The target was a DUF1127 domain-containing protein from Sphingomonadaceae: MKRGPLRRWRERGGRNVRLLLPFDDIMEFAFALLSLSPTELEGLGWTFADRKRLLDHFLRSGKAAQGVAPDRLGTMPIALNLPQRDVDRLQYFARRELPKAASNAGMIDRVLAALDRASHR

The starting design was a 69-residue minibinder: SKKKNGNKTEEERKEEIKELAVDIMELMDDFLEAYGEYAESAGKKKQLKKFQKDIKKARKEYKEYKAKL

A model of the two together, with the target as the first chain:
Amino acid sequence: MKRGPLRRWRERGGRNVRLLLPFDDIMEFAFALLSLSPTELEGLGWTFADRKRLLDHFLRSGKAAQGVAPDRLGTMPIALNLPQRDVDRLQYFARRELPKAASNAGMIDRVLAALDRASHR
Amino acid sequence: SKKKNGNKTEEERKEEIKELAVDIMELMDDFLEAYGEYAESAGKKKQLKKFQKDIKKARKEYKEYKAKL
């Protein structure tokens, strides 16, 4: 029997929000997280586990989409369902570190806009 | 425990960080494998090479960090 219990509302981290980004943007954003040095990670106030959890989510979400039309995959919108706290972490990272780690201004703008929309009250 | 400032000794904390650094380097491998398959079908060889170069640099930083522990 496959039934969601009422107890799903007790997930830690408060409410989940949906972050929607093209596949290519997700992969570039994931790469930027992956490339953080230990010093940079500490400067953001993240644990290694925080980064690993976020990266696992990004890579699993992107990999699940790769079975679909490869010639359209790069612009395909992918949903990331994240606790509000993790969206806030990503927004802080994206403002401080993403422009240093990436040269794709379009991706940077789309990521910041999506994070702002997801963090908006 | 008599320690108020944490549950772990400095040596236990260093060992945990070393394990997490290994985990991150494994994620670098997983990323390149997954992106490599996509990049071949989608004509993204330049982007793949950029990722490979940057990951090589990041691996070096993690190895140096681990060695200091």
């Amino acid at each position: 029997m496959k039934r969601g219990p009422l107890r799903r509302w007790r997930e830690r981290g408060g409410r989940n929000v949906r972050l929607l980004l093209p596949f290519d943007d997700i992969m570039e954003f994931a790469f930027a997280l992956l490339s953080l040095s230990p010093t940079e990670l500490e400067g953001l106030g993240w644990t290694f586990a925080d980064r690993k959890r976020l990266l696992d989510h990004f890579l699993r979400s992107g990999k699940a989409a790769q079975g679909v039309a490869p010639d359209r995959l790069g612009t395909m919108p992918i949903a990331l369902n994240l606790p509000q706290r993790d969206v806030d972490r990503l927004q802080y990272f994206a403002r401080r570190e993403l422009p240093k780690a990436a040269s794709n201004a379009g991706m940077i703008d789309r990521v910041l806009a999506a994070l702002d929309r997801a963090s908006h009250r | 425990s008599k320690k108020k400032n944490g549950n772990k000794t400095e040596e236990e904390r260093k060992e945990e960080i070393k394990e997490l650094a290994v985990d991150i380097m494994e994620l670098m491998d997983d990323f390149l494998e997954a992106y490599g398959e996509y990049a071949e079908s989608a004509g993204k060889k330049k982007q793949l090479k950029k990722f490979q170069k940057d990951i090589k640099k990041a691996r070096k930083e993690y190895k140096e960090y681990k060695a200091k522990l």

The site was a largely helical surface with a hydrophobic middle, formed by target M27, F31, L34 and L59. Target F48, R51 and K52 lay toward one end, and F23, D24 and P70 toward the other. The binder's first helix ran along this surface, while its second helix met target D24, F31 and P38.

All structures and binding effects described here were computed, not measured. Each mutant was compared with the parent sequence, meaning the best design up to that point.

## Mutant 1: L27G+A34L+F51I

The combination L27G+A34L+F51I was predicted to strengthen binding. On the binder's first helix, A34 had only grazed target Q66, whereas leucine reached target F23, M27, L59, G62, K63 and Q66. Glycine at 27 gave up packing against target K52 and L55, and isoleucine at 51, on the second helix, kept target F31 but lost E28. Filling the space around binder position 34 was the likeliest source of the gain, though no mutation was tested alone. All three entered the parent sequence.

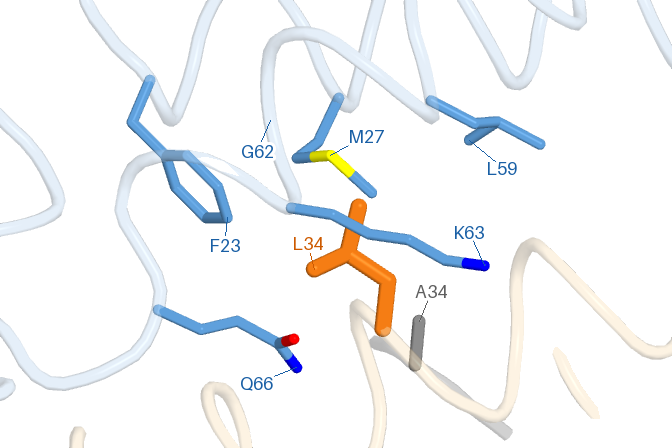
A34L among target F23, M27, L59, G62, K63 and Q66, with the old side chain in gray, the new one in orange and target residues in blue. Here and below, any dashes link polar atoms that lie close in one sampled model; the text counts only contacts that most of the models share.

## Mutant 2: L20M+I24L+F31N

L20M+I24L+F31N was predicted to weaken binding sharply. In the parent sequence, binder L20 had rested on target P38 and F48, I24 on target R51, and F31 on the hydrophobic middle of the site. The mutant could not be placed reliably on the target. A small polar asparagine seemed a poor match for that oily surface, but the other mutations may have contributed.

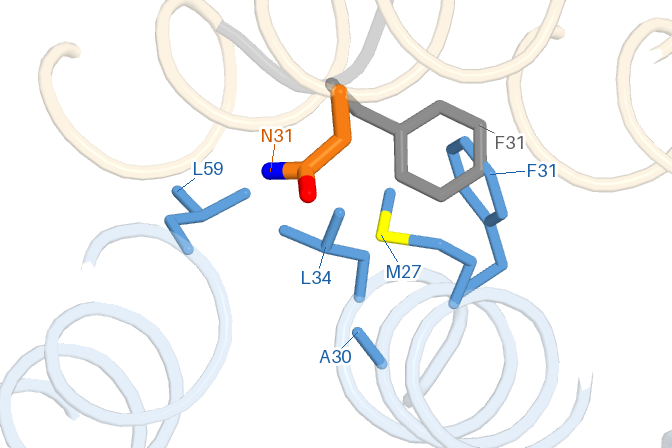
Binder F31N with target M27, A30, F31, L34 and L59.

## Mutant 3: S41F

Predicted binding weakened with S41F. Serine, late in the binder's first helix, had touched target P70, and the much larger phenylalanine found no additional partner. The contacts did not explain the loss.

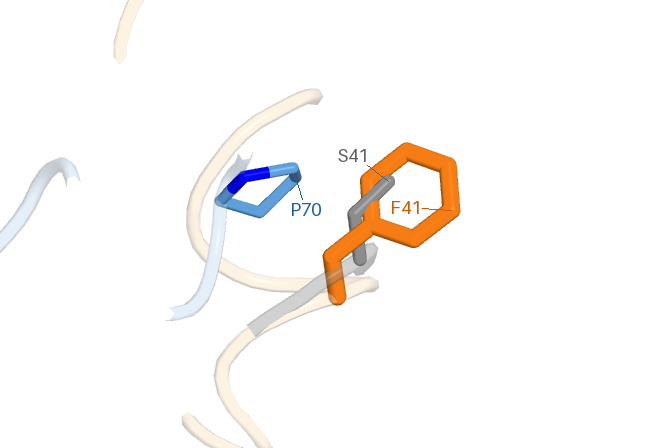
Binder S41F beside target P70.

## Mutant 4: M28W

M28W, on the first helix, was predicted to weaken binding. Like methionine, tryptophan lay against target L34, and it added a hydrogen bond to that residue's backbone. The rigid ring may have fitted less comfortably than a flexible chain, despite the extra bond.

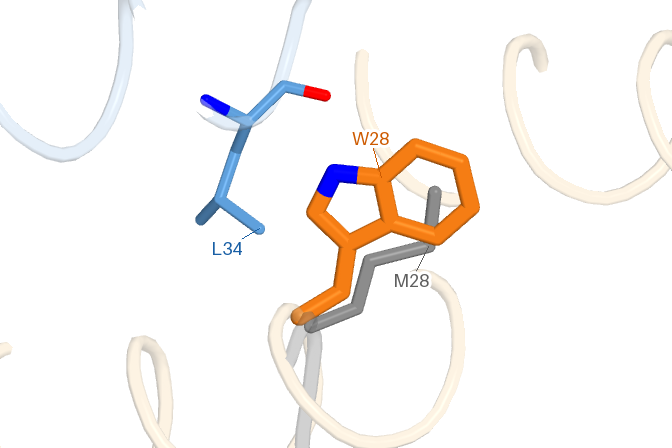
Binder M28W beside target L34.

## Mutant 5: L20I+E33W+S41L

Together, L20I+E33W+S41L weakened predicted binding. Isoleucine at 20 kept target F48 but lost P38. Tryptophan at 33 traded a glancing contact with target K63 for packing against Q66, and leucine at 41 stayed on target P70. Binder L34 also lost target F23, so the cost could have arisen at either end of the first helix.

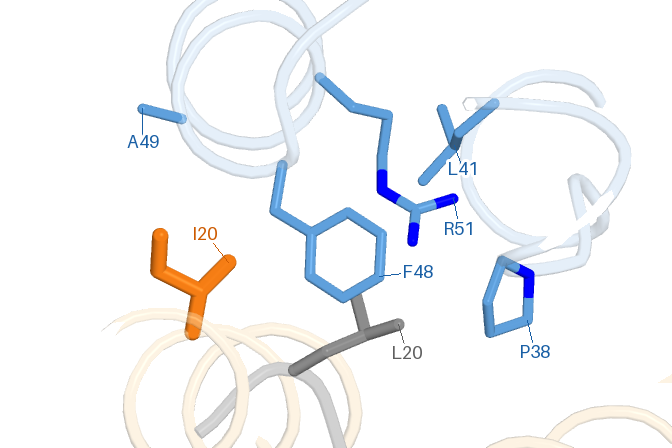
Binder L20I with target P38, L41, F48, A49 and R51.

## Mutant 6: L20V+M28I+Y38Q

L20V+M28I+Y38Q was predicted to weaken binding greatly, and no dependable model of the complex emerged. Binder Y38 had nestled against target F23, L73 and G74 while hydrogen bonding to D24. Binder L20 had covered target P38 and F48, and M28 had met target L34. Losing the aromatic ring was one plausible cause; introducing two beta-branched residues, which tend to suit helices less well, was another.

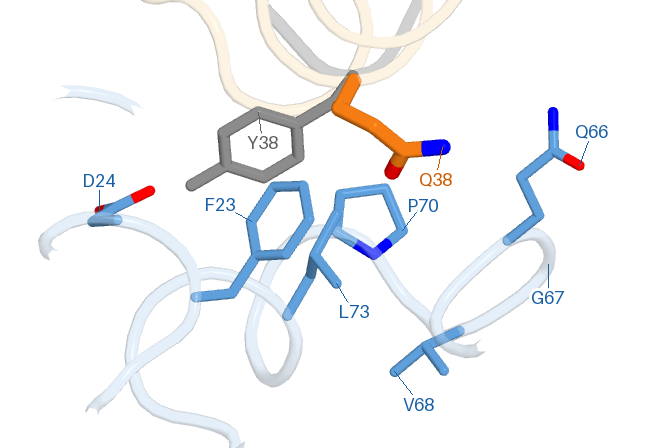
Binder Y38Q with nearby target residues, including F23, D24, P70 and L73.

## Mutant 7: Y62L

On the second helix, Y62L was predicted to strengthen binding. Tyrosine had touched target P38 and hydrogen bonded to the backbone of target L36, while leucine settled against target F48. Nearby, binder L20 gained target A49 and K52, and binder I24 also reached K52. The smaller hydrophobic residue apparently let this end of the binder sit more snugly. Y62L joined the parent sequence.

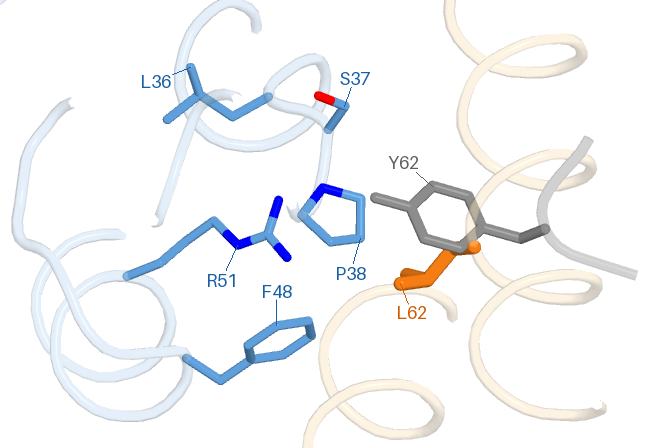
Binder Y62L with target L36, S37, P38, F48 and R51.

## Mutant 8: L20I+A58S+Y65L

Binding was predicted to weaken substantially with L20I+A58S+Y65L. Isoleucine at 20 held target F48 but lost A49 and K52. Position 58 lost its faint contact with target L34 and S35, and position 65 no longer reached target P38 or F48. Binder I17 and L62 also came away from F48, suggesting that the mutations jointly loosened the hydrophobic cluster around that target ring.

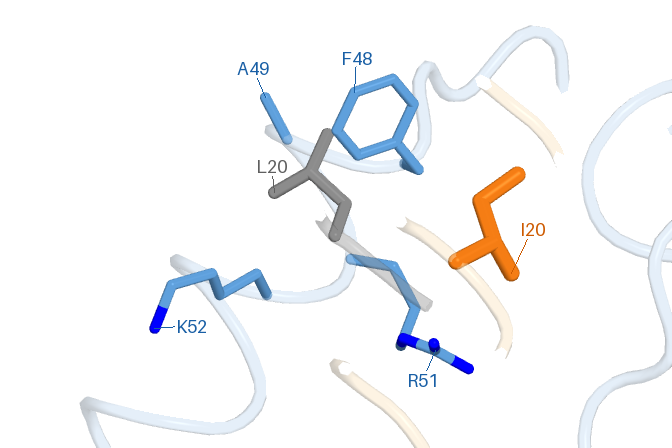
Binder L20I with target F48, A49, R51 and K52.

## Mutant 9: L34R

The binder mutation L34R was predicted to weaken binding severely. Arginine still lay against target F23 and M27, but it replaced leucine's packing on target G62, K63 and Q66 with hydrogen bonds to the backbone of G62 and A65. Those bonds probably could not repay the cost of confining a charge in a partly hydrophobic pocket.

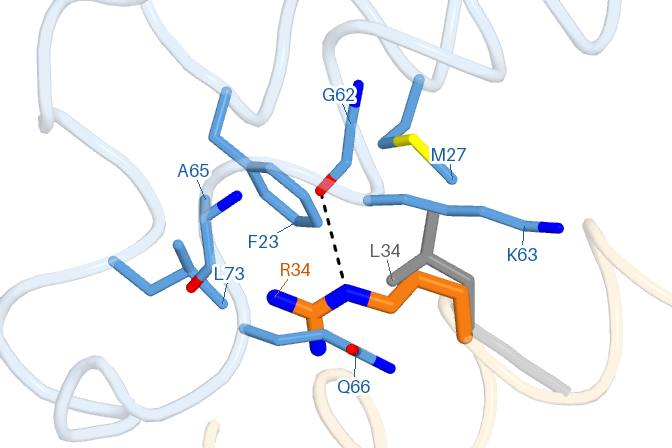
Binder L34R among target F23, M27, G62, K63, A65 and Q66.

## Mutant 10: F31W

At the center of the binder's interface, F31W greatly weakened predicted binding. Tryptophan kept all of phenylalanine's partners (target M27, A30, F31, L34 and L59) and added L55 and F58. However, binder D30 stopped packing against target K63, and binder D54 lost target F31. The larger ring may have crowded the site and shifted its neighbors.

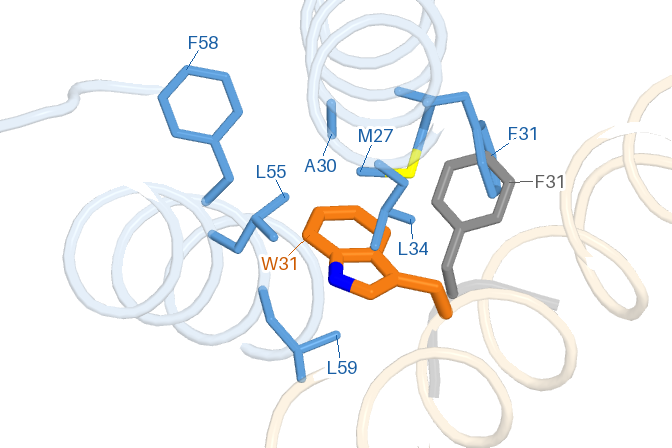
Binder F31W among target M27, A30, F31, L34, L55, F58 and L59.

## Mutant 11: K46S

K46S left predicted binding essentially unchanged. Neither lysine nor serine at this second-helix position made lasting contact with the target, and the parent sequence kept its lysine.

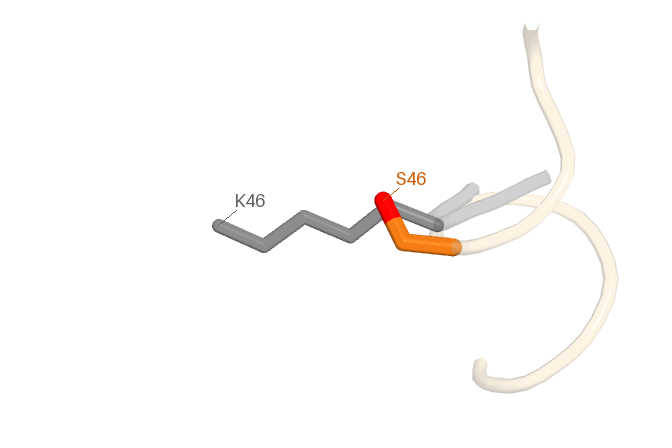
Binder K46S, with no target residue near enough to be drawn.

## Mutant 12: I24D+D30Y+Y38F

I24D+D30Y+Y38F was predicted to weaken binding by a wide margin. Aspartate at 24 exchanged packing against target R51 and K52 for a salt bridge to R51. Tyrosine at 30 met target L59 but gave up the salt bridge to target K63, and phenylalanine at 38 stayed well packed but could not hydrogen bond to target D24. Binder L20 and L34 lost contacts too. With so much altered along the first helix, no single mutation could be blamed.

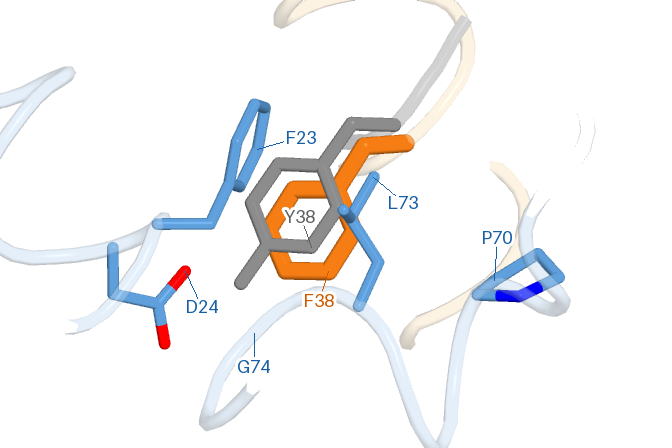
Binder Y38F with target F23, D24, P70, L73 and G74.

## Mutant 13: Y35F

Y35F was predicted to make little difference to binding. Either ring rested on target M27 from the first helix, suggesting that the hydroxyl was dispensable. Binder Y38 lost its packing against target D24 at no evident cost. The mutation was not kept.

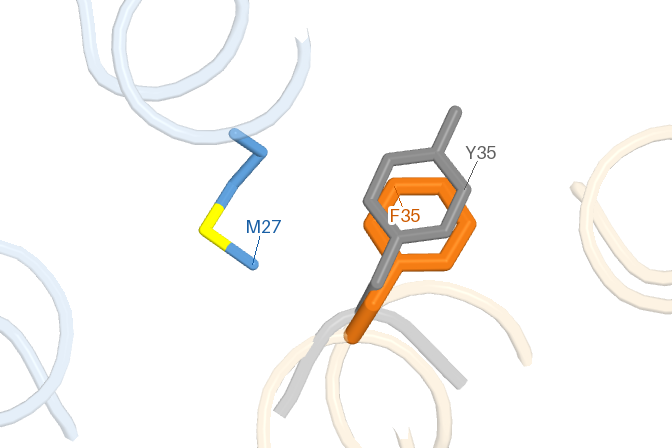
Binder Y35F beside target M27.

## Mutant 14: F31Y

The binder mutation F31Y was predicted to weaken binding. Tyrosine retained phenylalanine's packing partners and added a hydrogen bond to the backbone of target M27. A hydroxyl must shed water to enter a hydrophobic site, which may have cost more than the bond returned.

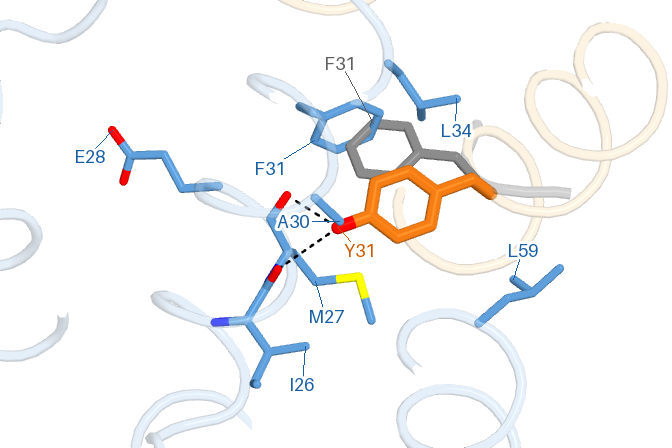
Binder F31Y with surrounding target residues, including M27, A30, F31, L34 and L59.

## Mutant 15: F31L

With F31L in the binder, predicted binding held about level. Leucine kept target M27, F31 and L59, lost A30 and L34, and picked up F58. Binder L32 and Y35 gained target F31, while binder D30 lost its salt bridge to target K63. The position seemed to need a nonpolar side chain of suitable size, aromatic or not. Phenylalanine stayed in the parent sequence.

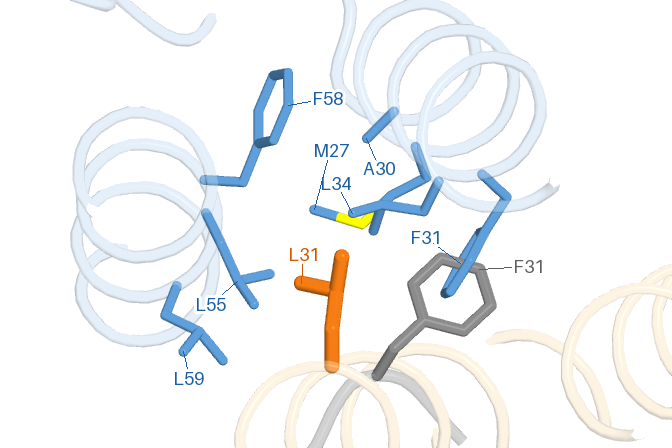
Binder F31L among target M27, A30, F31, L34, L55, F58 and L59.

## Mutant 16: L20M

On its own, L20M was predicted to weaken binding. Leucine had touched target F48, A49 and K52, but methionine kept only F48. Binder I24, D54 and L62 also lost target K52, F31 and F48, respectively. Leucine's particular shape appeared to help seat both helices.

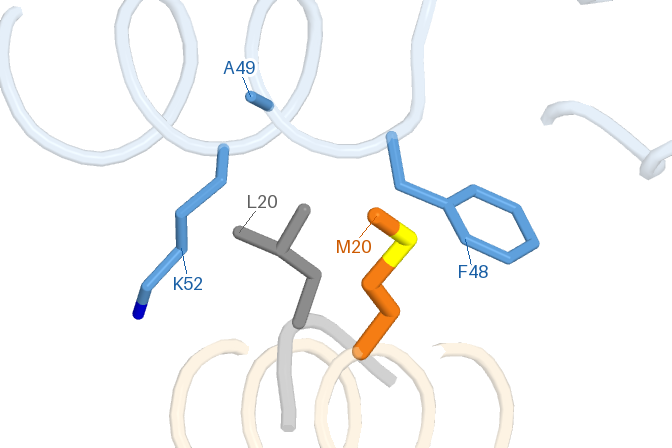
Binder L20M with target F48, A49 and K52.

## Mutant 17: I51Y

I51Y was predicted to strengthen binding. Isoleucine had touched only target F31, whereas tyrosine also reached target E28, as the starting phenylalanine had. Binder F31 gained target L55 and F58, although binder D30 left its salt bridge with target K63 for packing against L59, and binder D54 lost target F31. An aromatic ring probably spanned this edge of the site better. I51Y was carried into the parent sequence.

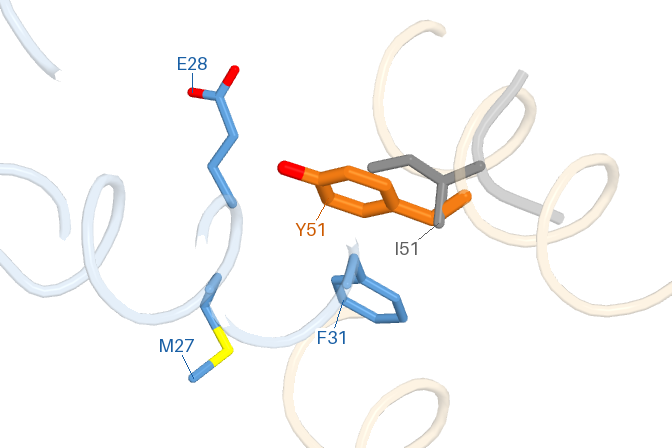
Binder I51Y with target M27, E28 and F31.

## Mutant 18: Y65F

Y65F had no appreciable effect on predicted binding. Phenylalanine lay against target P38 and F48 just as tyrosine had, so the ring seemed to be what counted at this end of the second helix. Tyrosine was retained.

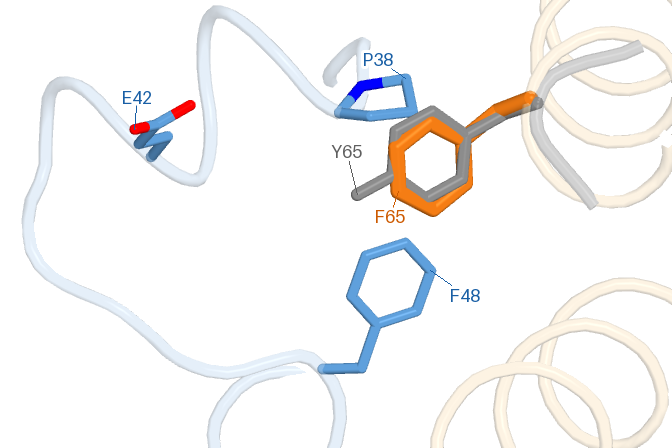
Binder Y65F with target P38, E42 and F48.

## What the target wants from a binder

The best design was mutant 17, which differed from the start by L27G+A34L+F51Y+Y62L and was predicted to bind far more strongly: SKKKNGNKTEEERKEEIKELAVDIMEGMDDFLELYGEYAESAGKKKQLKKYQKDIKKARKELKEYKAKL

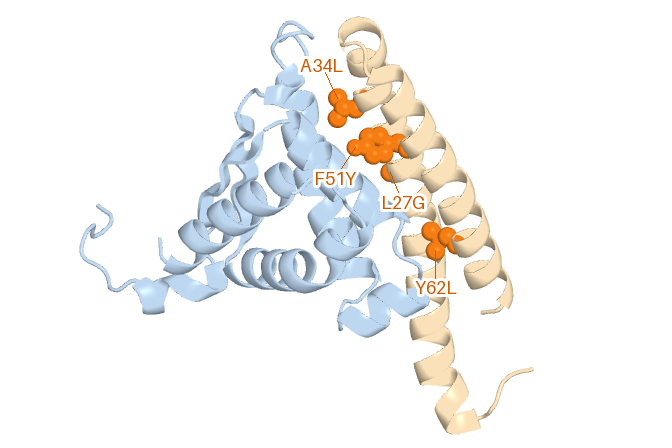
The final complex, with the target in pale blue, the binder in pale orange and the side chains that differ from the start as orange spheres.

The predictions favored a hydrophobic center built on binder positions 31 and 34. Phenylalanine or leucine suited position 31, against target M27, F31 and L59, and leucine suited position 34, between target F23, M27 and Q66. On the second helix, tyrosine was preferred to isoleucine at 51, over target E28 and F31.

Around target F48, the models favored leucines at binder positions 20 and 62, and accepted either tyrosine or phenylalanine at 65. Either ring also served at binder position 35. At the far end, binder Y38 combined packing with a hydrogen bond to target D24 and looked worth keeping, though it was only ever changed alongside other residues.

The changes to avoid, by these predictions, were arginine at binder position 34, tryptophan or tyrosine at 31, methionine at 20, and bulky rings at 28 or 41. Several of them added a hydrogen bond or extra contacts and still weakened computed binding, which suggested that a well-fitted nonpolar side chain was worth more on this surface than an additional interaction.